The starting design is an 86-residue helical minibinder that lays its first helix across the enamine deaminase RidA from Actinomycetes. All structures and binding outcomes here are computed, and none has been measured.

Target: MAVELSTPEGMFQPVPYHHVSVATGSRYVNVAGQIARDEHANKLAPGDLAAQLAHALRSTAKGLAGGGASFSDVVRLRFYVTGWEPAMYTDFMAGIESVVEELDIPQPLPPLSCIGVDYLFEPDVLVEVEAEALLD

Starting design: NKKKKKAKKIYNKIYARLGFAYAYILGDDEKRLEKVEKKILKLIKEYIKSGGDKKKLEKLLKLFKEKAKDHKEGMQLYKKAMKIVN

Predicted structure:
Amino acid sequence: MAVELSTPEGMFQPVPYHHVSVATGSRYVNVAGQIARDEHANKLAPGDLAAQLAHALRSTAKGLAGGGASFSDVVRLRFYVTGWEPAMYTDFMAGIESVVEELDIPQPLPPLSCIGVDYLFEPDVLVEVEAEALLD
Amino acid sequence: NKKKKKAKKIYNKIYARLGFAYAYILGDDEKRLEKVEKKILKLIKEYIKSGGDKKKLEKLLKLFKEKAKDHKEGMQLYKKAMKIVN
């Protein structure tokens, strides 16, 4: 196993993700930022943060698989959300929860950040997901 | 040891779902909270049937209680969970 996830004592918990990942390996797999688009560039789930996030995570899984990885190999997730406000937290977490079993994402998840931005690729895009993984 | 590995997997799912539940409590999302709460209570029953360490689960639930203590829905979830454990 290349990636170990943990939450050291004294850190804010329980949360649906681990605070720390420690990984050893020789192959670094990076997936470009994913947004709610299908393979034909059709817009998916306009106006729906939770649904867009679920779509983006599914696309991330495809990218990981293309690199020979899965979510079990992920050391770091980053989420960029347009117009982030605290009220969006429930939809953000619901999007993640909706696919954790489907995509076999570790529970708790790898370390993650949620970062507010002014704009992403196009006006309908509410969230973008980046993933970094490490393989032996 | 198959029982130990099964209990650990269930514990991790409870842990993660308590995190999701707290998000829904903060957002006053009653519908999503109801769904995740049912999942948590079911997982707690499965944890106990798997021979899981009740003291480890109680420690986790107490951490959740401390986090959610100012929220009626969080305290309600804690009480329902502890009723199953006890």

On binder helix 1, Phe20, Ala23 and Tyr24 cover a helical stretch of the target from Tyr89 to Glu97, while Lys13 and Arg17 form salt bridges with the target's Glu101. The binder's Tyr15 joins Leu60, Leu63, Phe64 and Lys67 of helix 3 against a target loop containing Phe12, Gln13 and Pro14. Every substitution below is in the binder, and each mutant is compared with the baseline, the best design up to that point.

## Tyr24→Trp and Lys67→Met

This double mutation is predicted to severely compromise affinity for the target. In the baseline, Tyr24 rests on the target's Thr90, Ala94 and Glu97 and hydrogen-bonds to that glutamate, while Lys67 touches the target's Phe12 and bonds to the Pro14 backbone. The mutant cannot be placed reliably, so its contacts are unknown. Tryptophan is bulkier and lacks the hydroxyl, and methionine cannot donate a side-chain hydrogen bond, but this pair does not separate their effects.

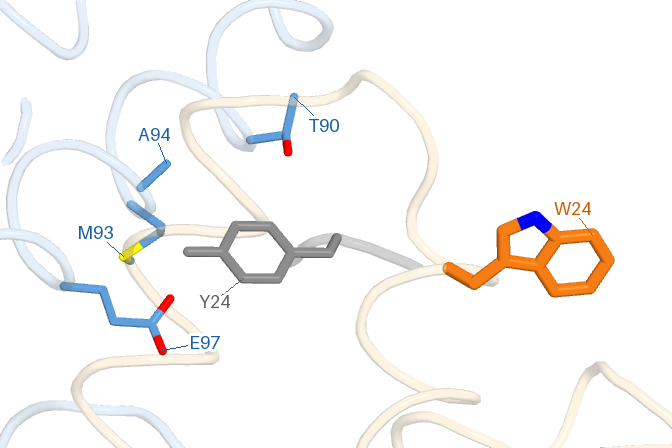
Tyr24→Trp laid onto the earlier design's pose, with the old side chain gray, the new one orange, and the target's Thr90, Met93, Ala94 and Glu97 blue. Dashes in these pictures mark polar contacts in a single prediction; some don't hold up in repeat predictions, and the text doesn't count them.

## Gly27→Tyr

The Gly27→Tyr variant is a keeper, predicted to bind the target better. Glycine, at the end of helix 1, only grazes the target's Thr90. Tyrosine spreads over the target's Pro86, Ala87, Tyr89 and Thr90 and hydrogen-bonds to the Pro86 backbone. The ring probably helps by covering surface that glycine leaves bare. This mutant becomes the baseline.

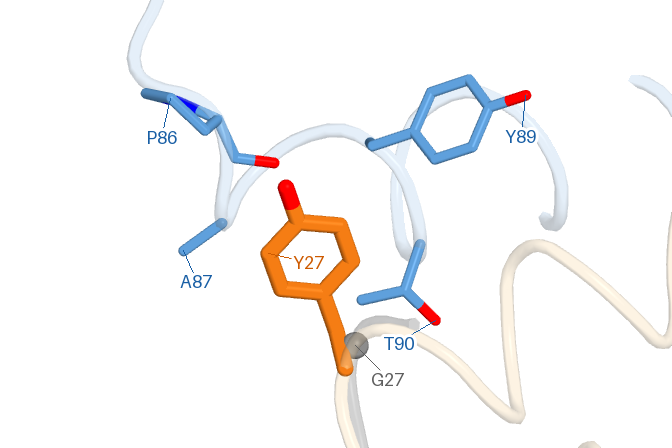
Gly27→Tyr beside the target's Pro86, Ala87, Tyr89 and Thr90.

## Ala16→Asn and Arg17→Tyr

What this pair produces is much weaker predicted binding. Asn16 keeps alanine's contacts with the target's Gln107 and Pro108, reaches its Pro16 and adds a hydrogen bond to Gln107. Tyr17 trades arginine's salt bridge to the target's Glu101 and bond to Gln107 for a hydrogen bond to Glu101 and packing against Glu97. Elsewhere, the binder's Leu18 and Leu60 lose the target's Pro14, and Phe20 loses its Pro16 contact. The new side chains may therefore unsettle packing along the target loop.

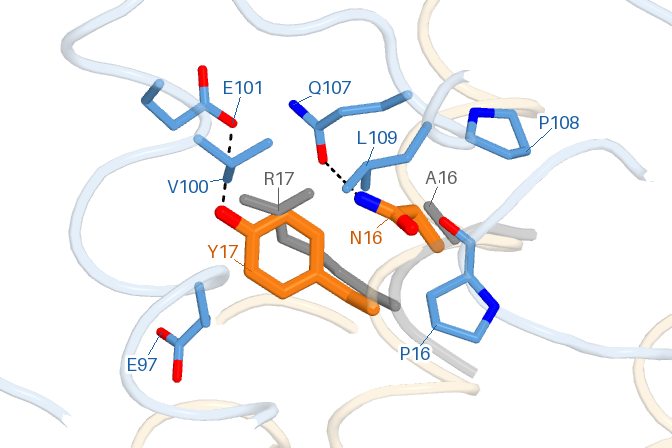
Ala16→Asn and Arg17→Tyr with the target's Pro16, Glu97, Glu101, Gln107 and Pro108.

## Ala23→Tyr and Tyr27→Arg

This double mutation spares predicted affinity, leaving it about the same, and is not kept. Tyr23 retains alanine's contacts with the target's Tyr89 and Met93 and extends to Pro16. Arg27 preserves the bond to the target's Pro86 backbone and most of tyrosine's packing, losing Ala87. Its long side chain may stand in for the ring, or a gain at one position may offset a loss at the other.

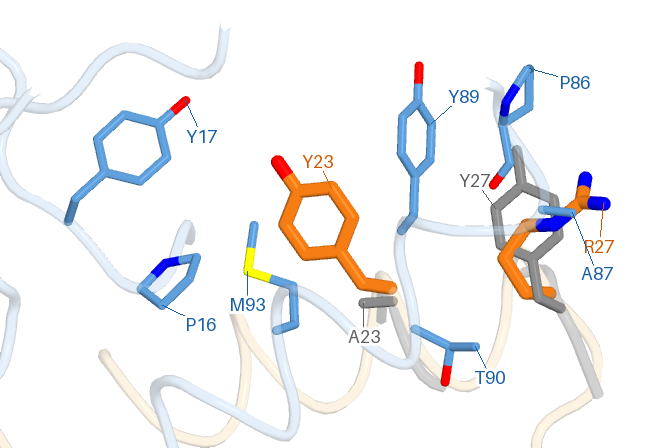
Ala23→Tyr and Tyr27→Arg with the target's Pro16, Pro86, Tyr89, Thr90 and Met93.

## Lys13→Arg and Lys67→Met

This variant is a keeper, modelled as binding better, and both substitutions enter the baseline. Lys13, which only brushes the target's Glu101 and Gln107 in the Tyr27 design, gives way to an arginine that forms a salt bridge with Glu101. Met67 gives up lysine's backbone hydrogen bond but lies against the target's Phe12 and Pro14, suitable partners for a nonpolar chain. The binder's Tyr22 also reaches that phenylalanine, although Ala16 loses the target's Pro108 and Tyr27 its bond to the target's Pro86.

Either substitution could supply the gain. Since Met67 is accommodated here, Trp24 becomes the likelier cause of the first mutant's decline.

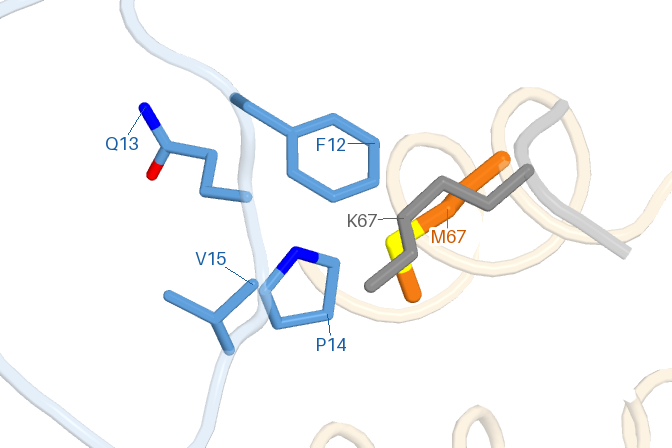
Lys67→Met beside the target's Phe12, Gln13, Pro14 and Val15.

## Ala16→Ser and Arg17→Tyr

What these substitutions produce is tighter predicted binding, and both are carried forward. Ser16 keeps alanine's contact with the target's Gln107 and adds a hydrogen bond to it. Tyr17 gives up arginine's salt bridge and Gln107 bond, instead lying against the target's Glu97 and Gln107 and hydrogen-bonding to Glu101.

The same tyrosine fares badly beside Asn16, which suggests that the smaller serine fits where asparagine does not. Here the binder's Phe20 and Leu60 keep their loop contacts, though Leu18 again loses its own. The baselines differ, so the comparison is imperfect.

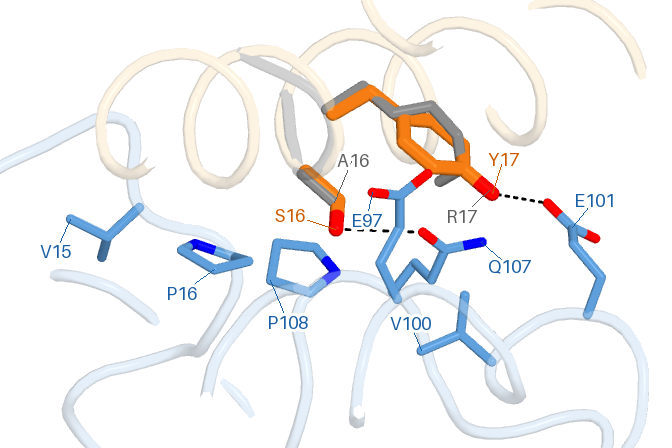
Ala16→Ser and Arg17→Tyr with the target's Glu97, Glu101, Gln107 and Pro108.

## Phe20→Leu

The Phe20→Leu mutation compromises predicted affinity for the target. Phenylalanine spans the target's Pro16, Met93, Ile96 and Glu97, whereas leucine reaches only Pro16 and Met93. The binder's Ser16 and Tyr17 also lose their hydrogen bonds to the target's Gln107 and Glu101, with the tyrosine bonding to Glu97 instead. Hydrophobicity alone seems insufficient: the ring's reach probably fills this site and helps position its neighbors. Phe20 stays.

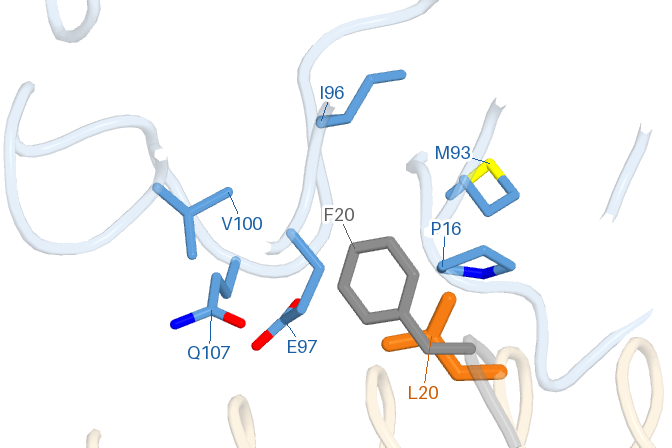
Phe20→Leu among the target's Pro16, Met93, Ile96 and Glu97.

## Tyr24→Asn and Tyr27→Ile

This variant is one to drop, predicted to bind far worse. The baseline tyrosines together cover the target helix from Pro86 to Glu97, and without them no dependable binding arrangement emerges. Loss of that broad coverage is a plausible cause. Position 27 has already accepted arginine in another pair, so suspicion leans toward Asn24, but neither substitution is isolated.

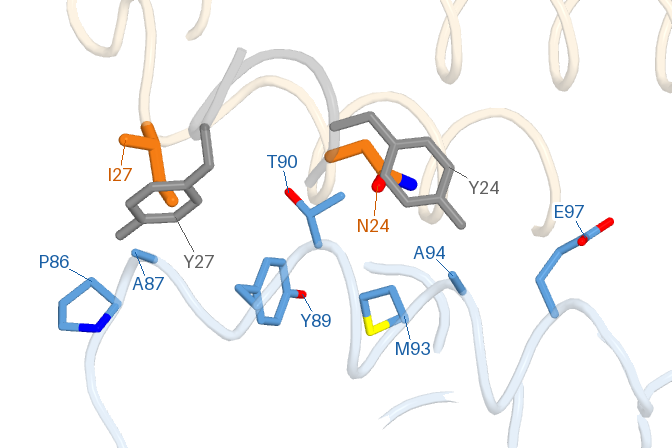
Tyr24→Asn and Tyr27→Ile with the target's Pro86, Tyr89, Thr90, Ala94 and Glu97.

## Asn12→Gly and Leu63→Lys

What this pair produces is essentially unaltered binding in the prediction, so the baseline stands. Binder position 12 only skims the target's Gln107 and Pro108, before and after. Lys63 keeps leucine's contact with the target's Gln13, hydrogen-bonds to it and forms a salt bridge with Glu9, which the binder's Lys59 now also reaches. These polar contacts may only repay the cost of displacing water from charged groups.

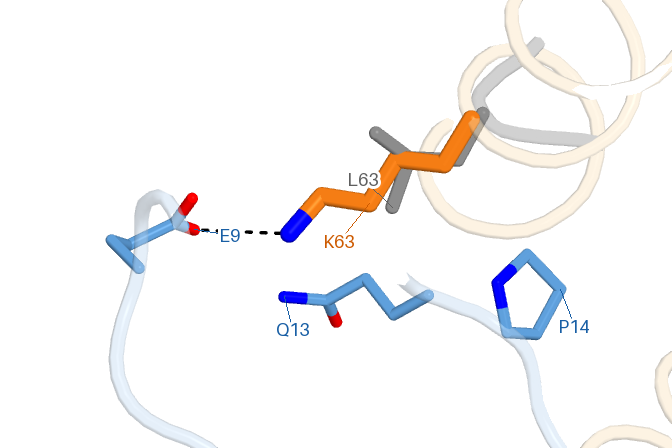
Leu63→Lys near the target's Glu9, Gln13 and Pro14.

## Arg13→Met and Ala23→Gly

This double mutation is expected to compromise affinity and is set aside. Met13 cannot keep arginine's salt bridge to the target's Glu101, although the binder's Lys39 picks one up. Gly23 loses alanine's packing against the target's Met93 and scarcely meets Tyr89. Glycine also tends to destabilize helices, so either substitution could account for the loss.

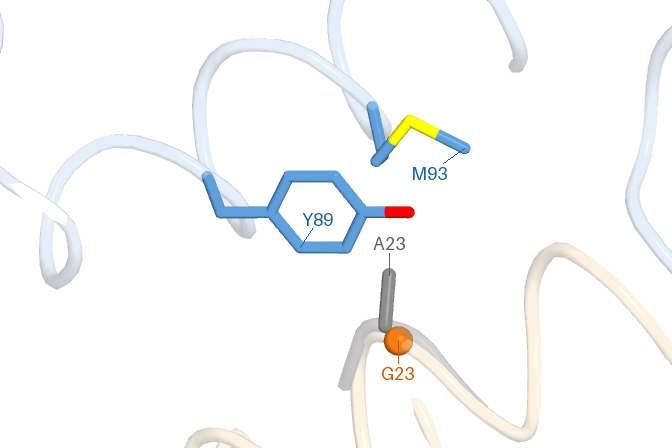
Ala23→Gly opposite the target's Tyr89 and Met93.

## Asn12→Gly and Val36→Thr

This variant is dropped, with far worse computed binding and no trustworthy placement on the target. The old contacts do not explain it, since Asn12 hardly meets the target's Gln107 and Pro108, and Val36 on helix 2 only grazes the target's Glu97. Gly12 is tolerated alongside Lys63, so the polar Thr36 is the stronger suspect, perhaps disturbing the binder's own helix packing.

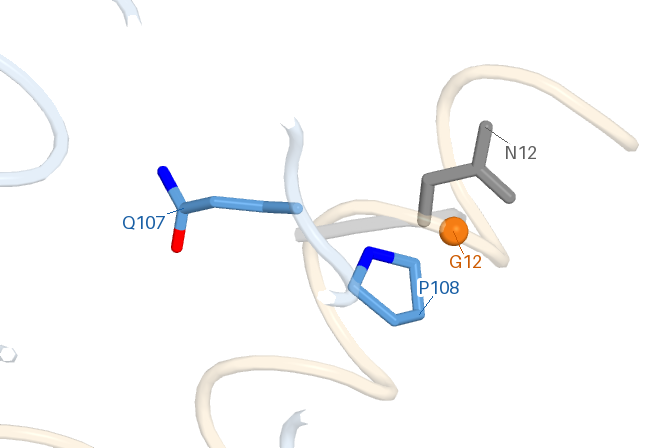
Asn12→Gly near the target's Gln107 and Pro108.

## Asn12→Ile and Tyr15→Ala

What these substitutions produce is much weaker modelled binding. Tyr15 hydrogen-bonds to the target's Gln13 and rests against Pro14 and Pro108, while alanine makes no lasting contact. Ile12 stays as marginal as asparagine. The binder's Ser16 also loses its hydrogen bond, and Tyr22 and Leu60 part from the target's Phe12 and Pro14. Removing a ring that links separate target loops is the likelier cause, though Ile12 may contribute.

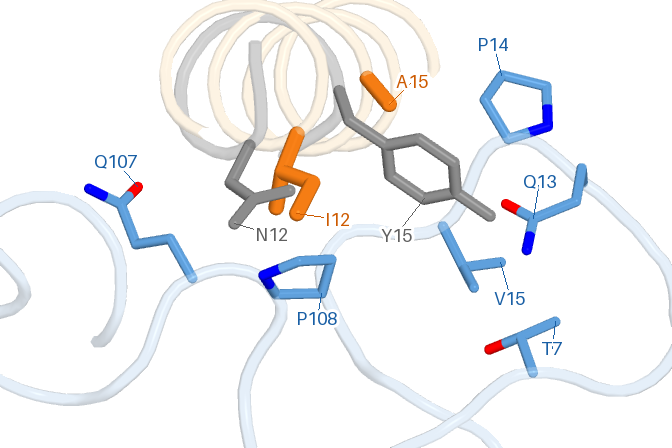
Asn12→Ile and Tyr15→Ala with the target's Gln13, Pro14, Gln107 and Pro108.

## Asn12→Gly and Ala23→Pro

This double mutation spares predicted affinity without improving it, and is not adopted. Gly12 remains peripheral, while Pro23 keeps alanine's contacts with the target's Tyr89 and Met93 and adds Thr90. Other contacts shift, including loss of the hydrogen bond from the binder's Asp29 to that threonine. Proline usually strains a helix, and its extra packing may offset that cost here.

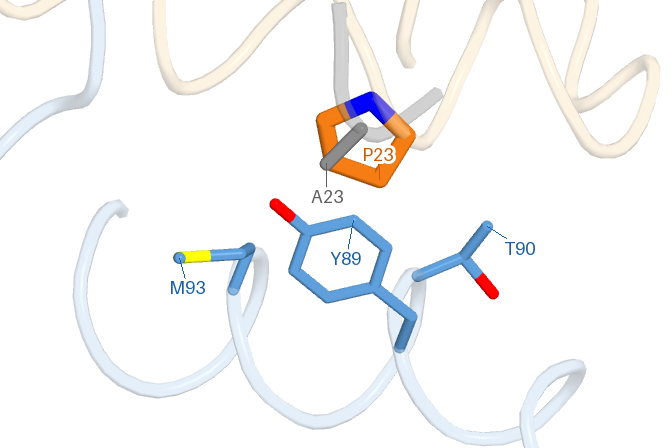
Ala23→Pro against the target's Tyr89, Thr90 and Met93.

## Tyr15→Glu and Phe20→Val

This variant is one to drop, expected to bind far worse. Glu15 still touches the target's Pro14 and Pro108, but loses the Gln13 hydrogen bond and puts a charge beside nonpolar rings. Of phenylalanine's partners, Val20 retains only the target's Pro16. The binder's Ser16 and Tyr17 lose their hydrogen bonds, as they do with Leu20. Both substitutions plausibly hurt, in unknown shares.

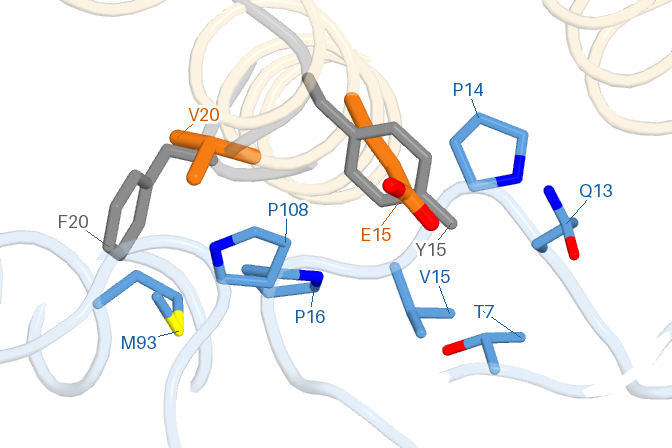
Tyr15→Glu and Phe20→Val with the target's Gln13, Pro14, Pro16, Met93 and Pro108.

## Leu63→Lys

What Leu63→Lys produces alone is virtually unaltered predicted binding, so leucine stays. Lysine again adds a salt bridge to the target's Glu9 and a hydrogen bond to Gln13, which leucine merely leans on. This makes it unlikely that Gly12 masks a benefit in the earlier pairing, and shows that added contacts need not improve a design.

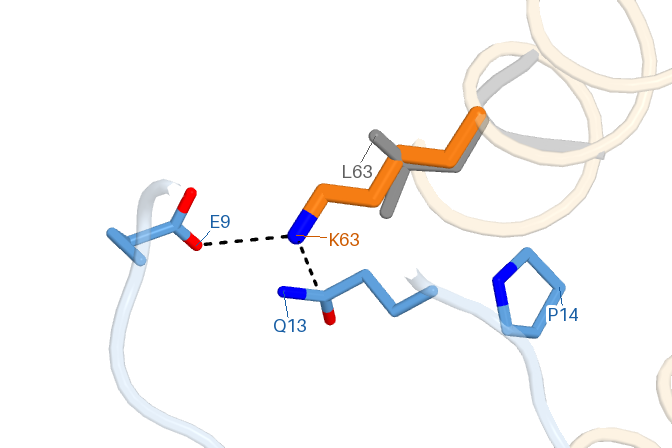
Leu63→Lys beside the target's Glu9, Gln13 and Pro14.

## Ala23→Phe and Tyr27→Asn

This double mutation leaves predicted affinity about where it is and is not carried forward. Phe23 adds the target's Val15 and Pro16 to alanine's contacts with Tyr89 and Met93. Asn27 holds the target's Ala87 and Thr90 but lets go of Pro86 and Tyr89. As with Tyr23 and Arg27, more packing at one position may balance less at the other.

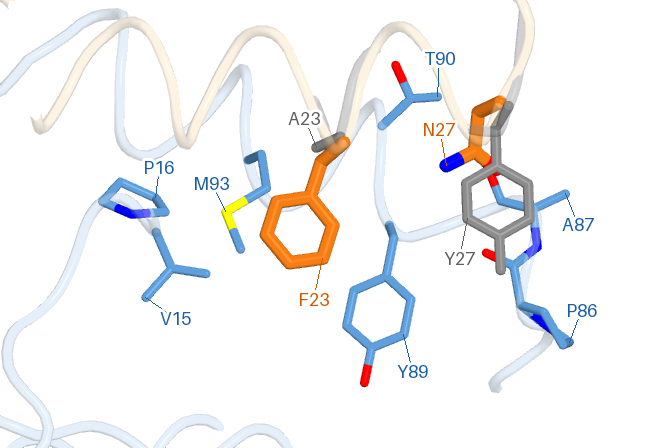
Ala23→Phe and Tyr27→Asn with the target's Val15, Pro16, Pro86, Ala87, Tyr89, Thr90 and Met93.

## The resulting design and the target's preferences

The best design combines Lys13→Arg, Ala16→Ser, Arg17→Tyr, Gly27→Tyr and Lys67→Met. It is predicted to bind far better than the start, with a confidently modelled interface.

Final design: NKKKKKAKKIYNRIYSYLGFAYAYILYDDEKRLEKVEKKILKLIKEYIKSGGDKKKLEKLLKLFKEMAKDHKEGMQLYKKAMKIVN

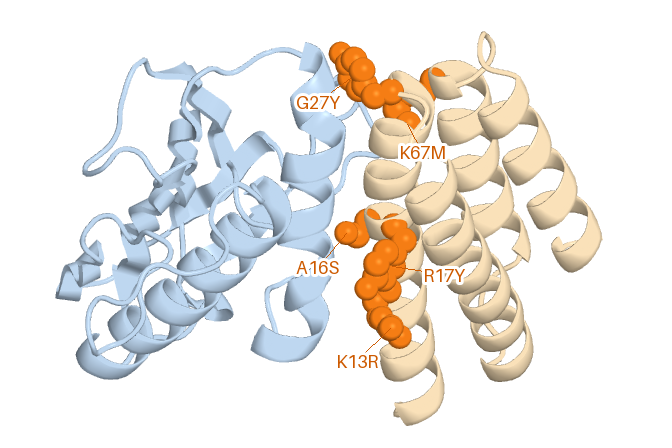
The whole final complex, with the target pale blue, the binder pale orange and the side chains that differ from the start as orange spheres.

The predictions favor a run of aromatic side chains on binder helix 1. Tyr15 links the target's Pro14 and Pro108 loops, Phe20 fills the patch around the target's Met93 and Ile96, and Tyr24 and Tyr27 cover the target helix. Only the benefits of Phe20 and Tyr27 are isolated by single substitutions.

Around these rings, the favored pairs are Ser16 with Tyr17, offering hydrogen bonds to the target's Gln107 and Glu101, and Arg13 with Met67, offering a positive charge to the target's Glu101 and a nonpolar chain to its Phe12 and Pro14. Binder position 23 accepts alanine, proline or an aromatic ring in the combinations tried, while lysine at 63 brings no predicted gain.

The predictions argue against shrinking Phe20 and, on evidence from paired substitutions, against replacing Tyr15 or Tyr24, placing asparagine at 16 or threonine at 36, and combining Met13 with Gly23.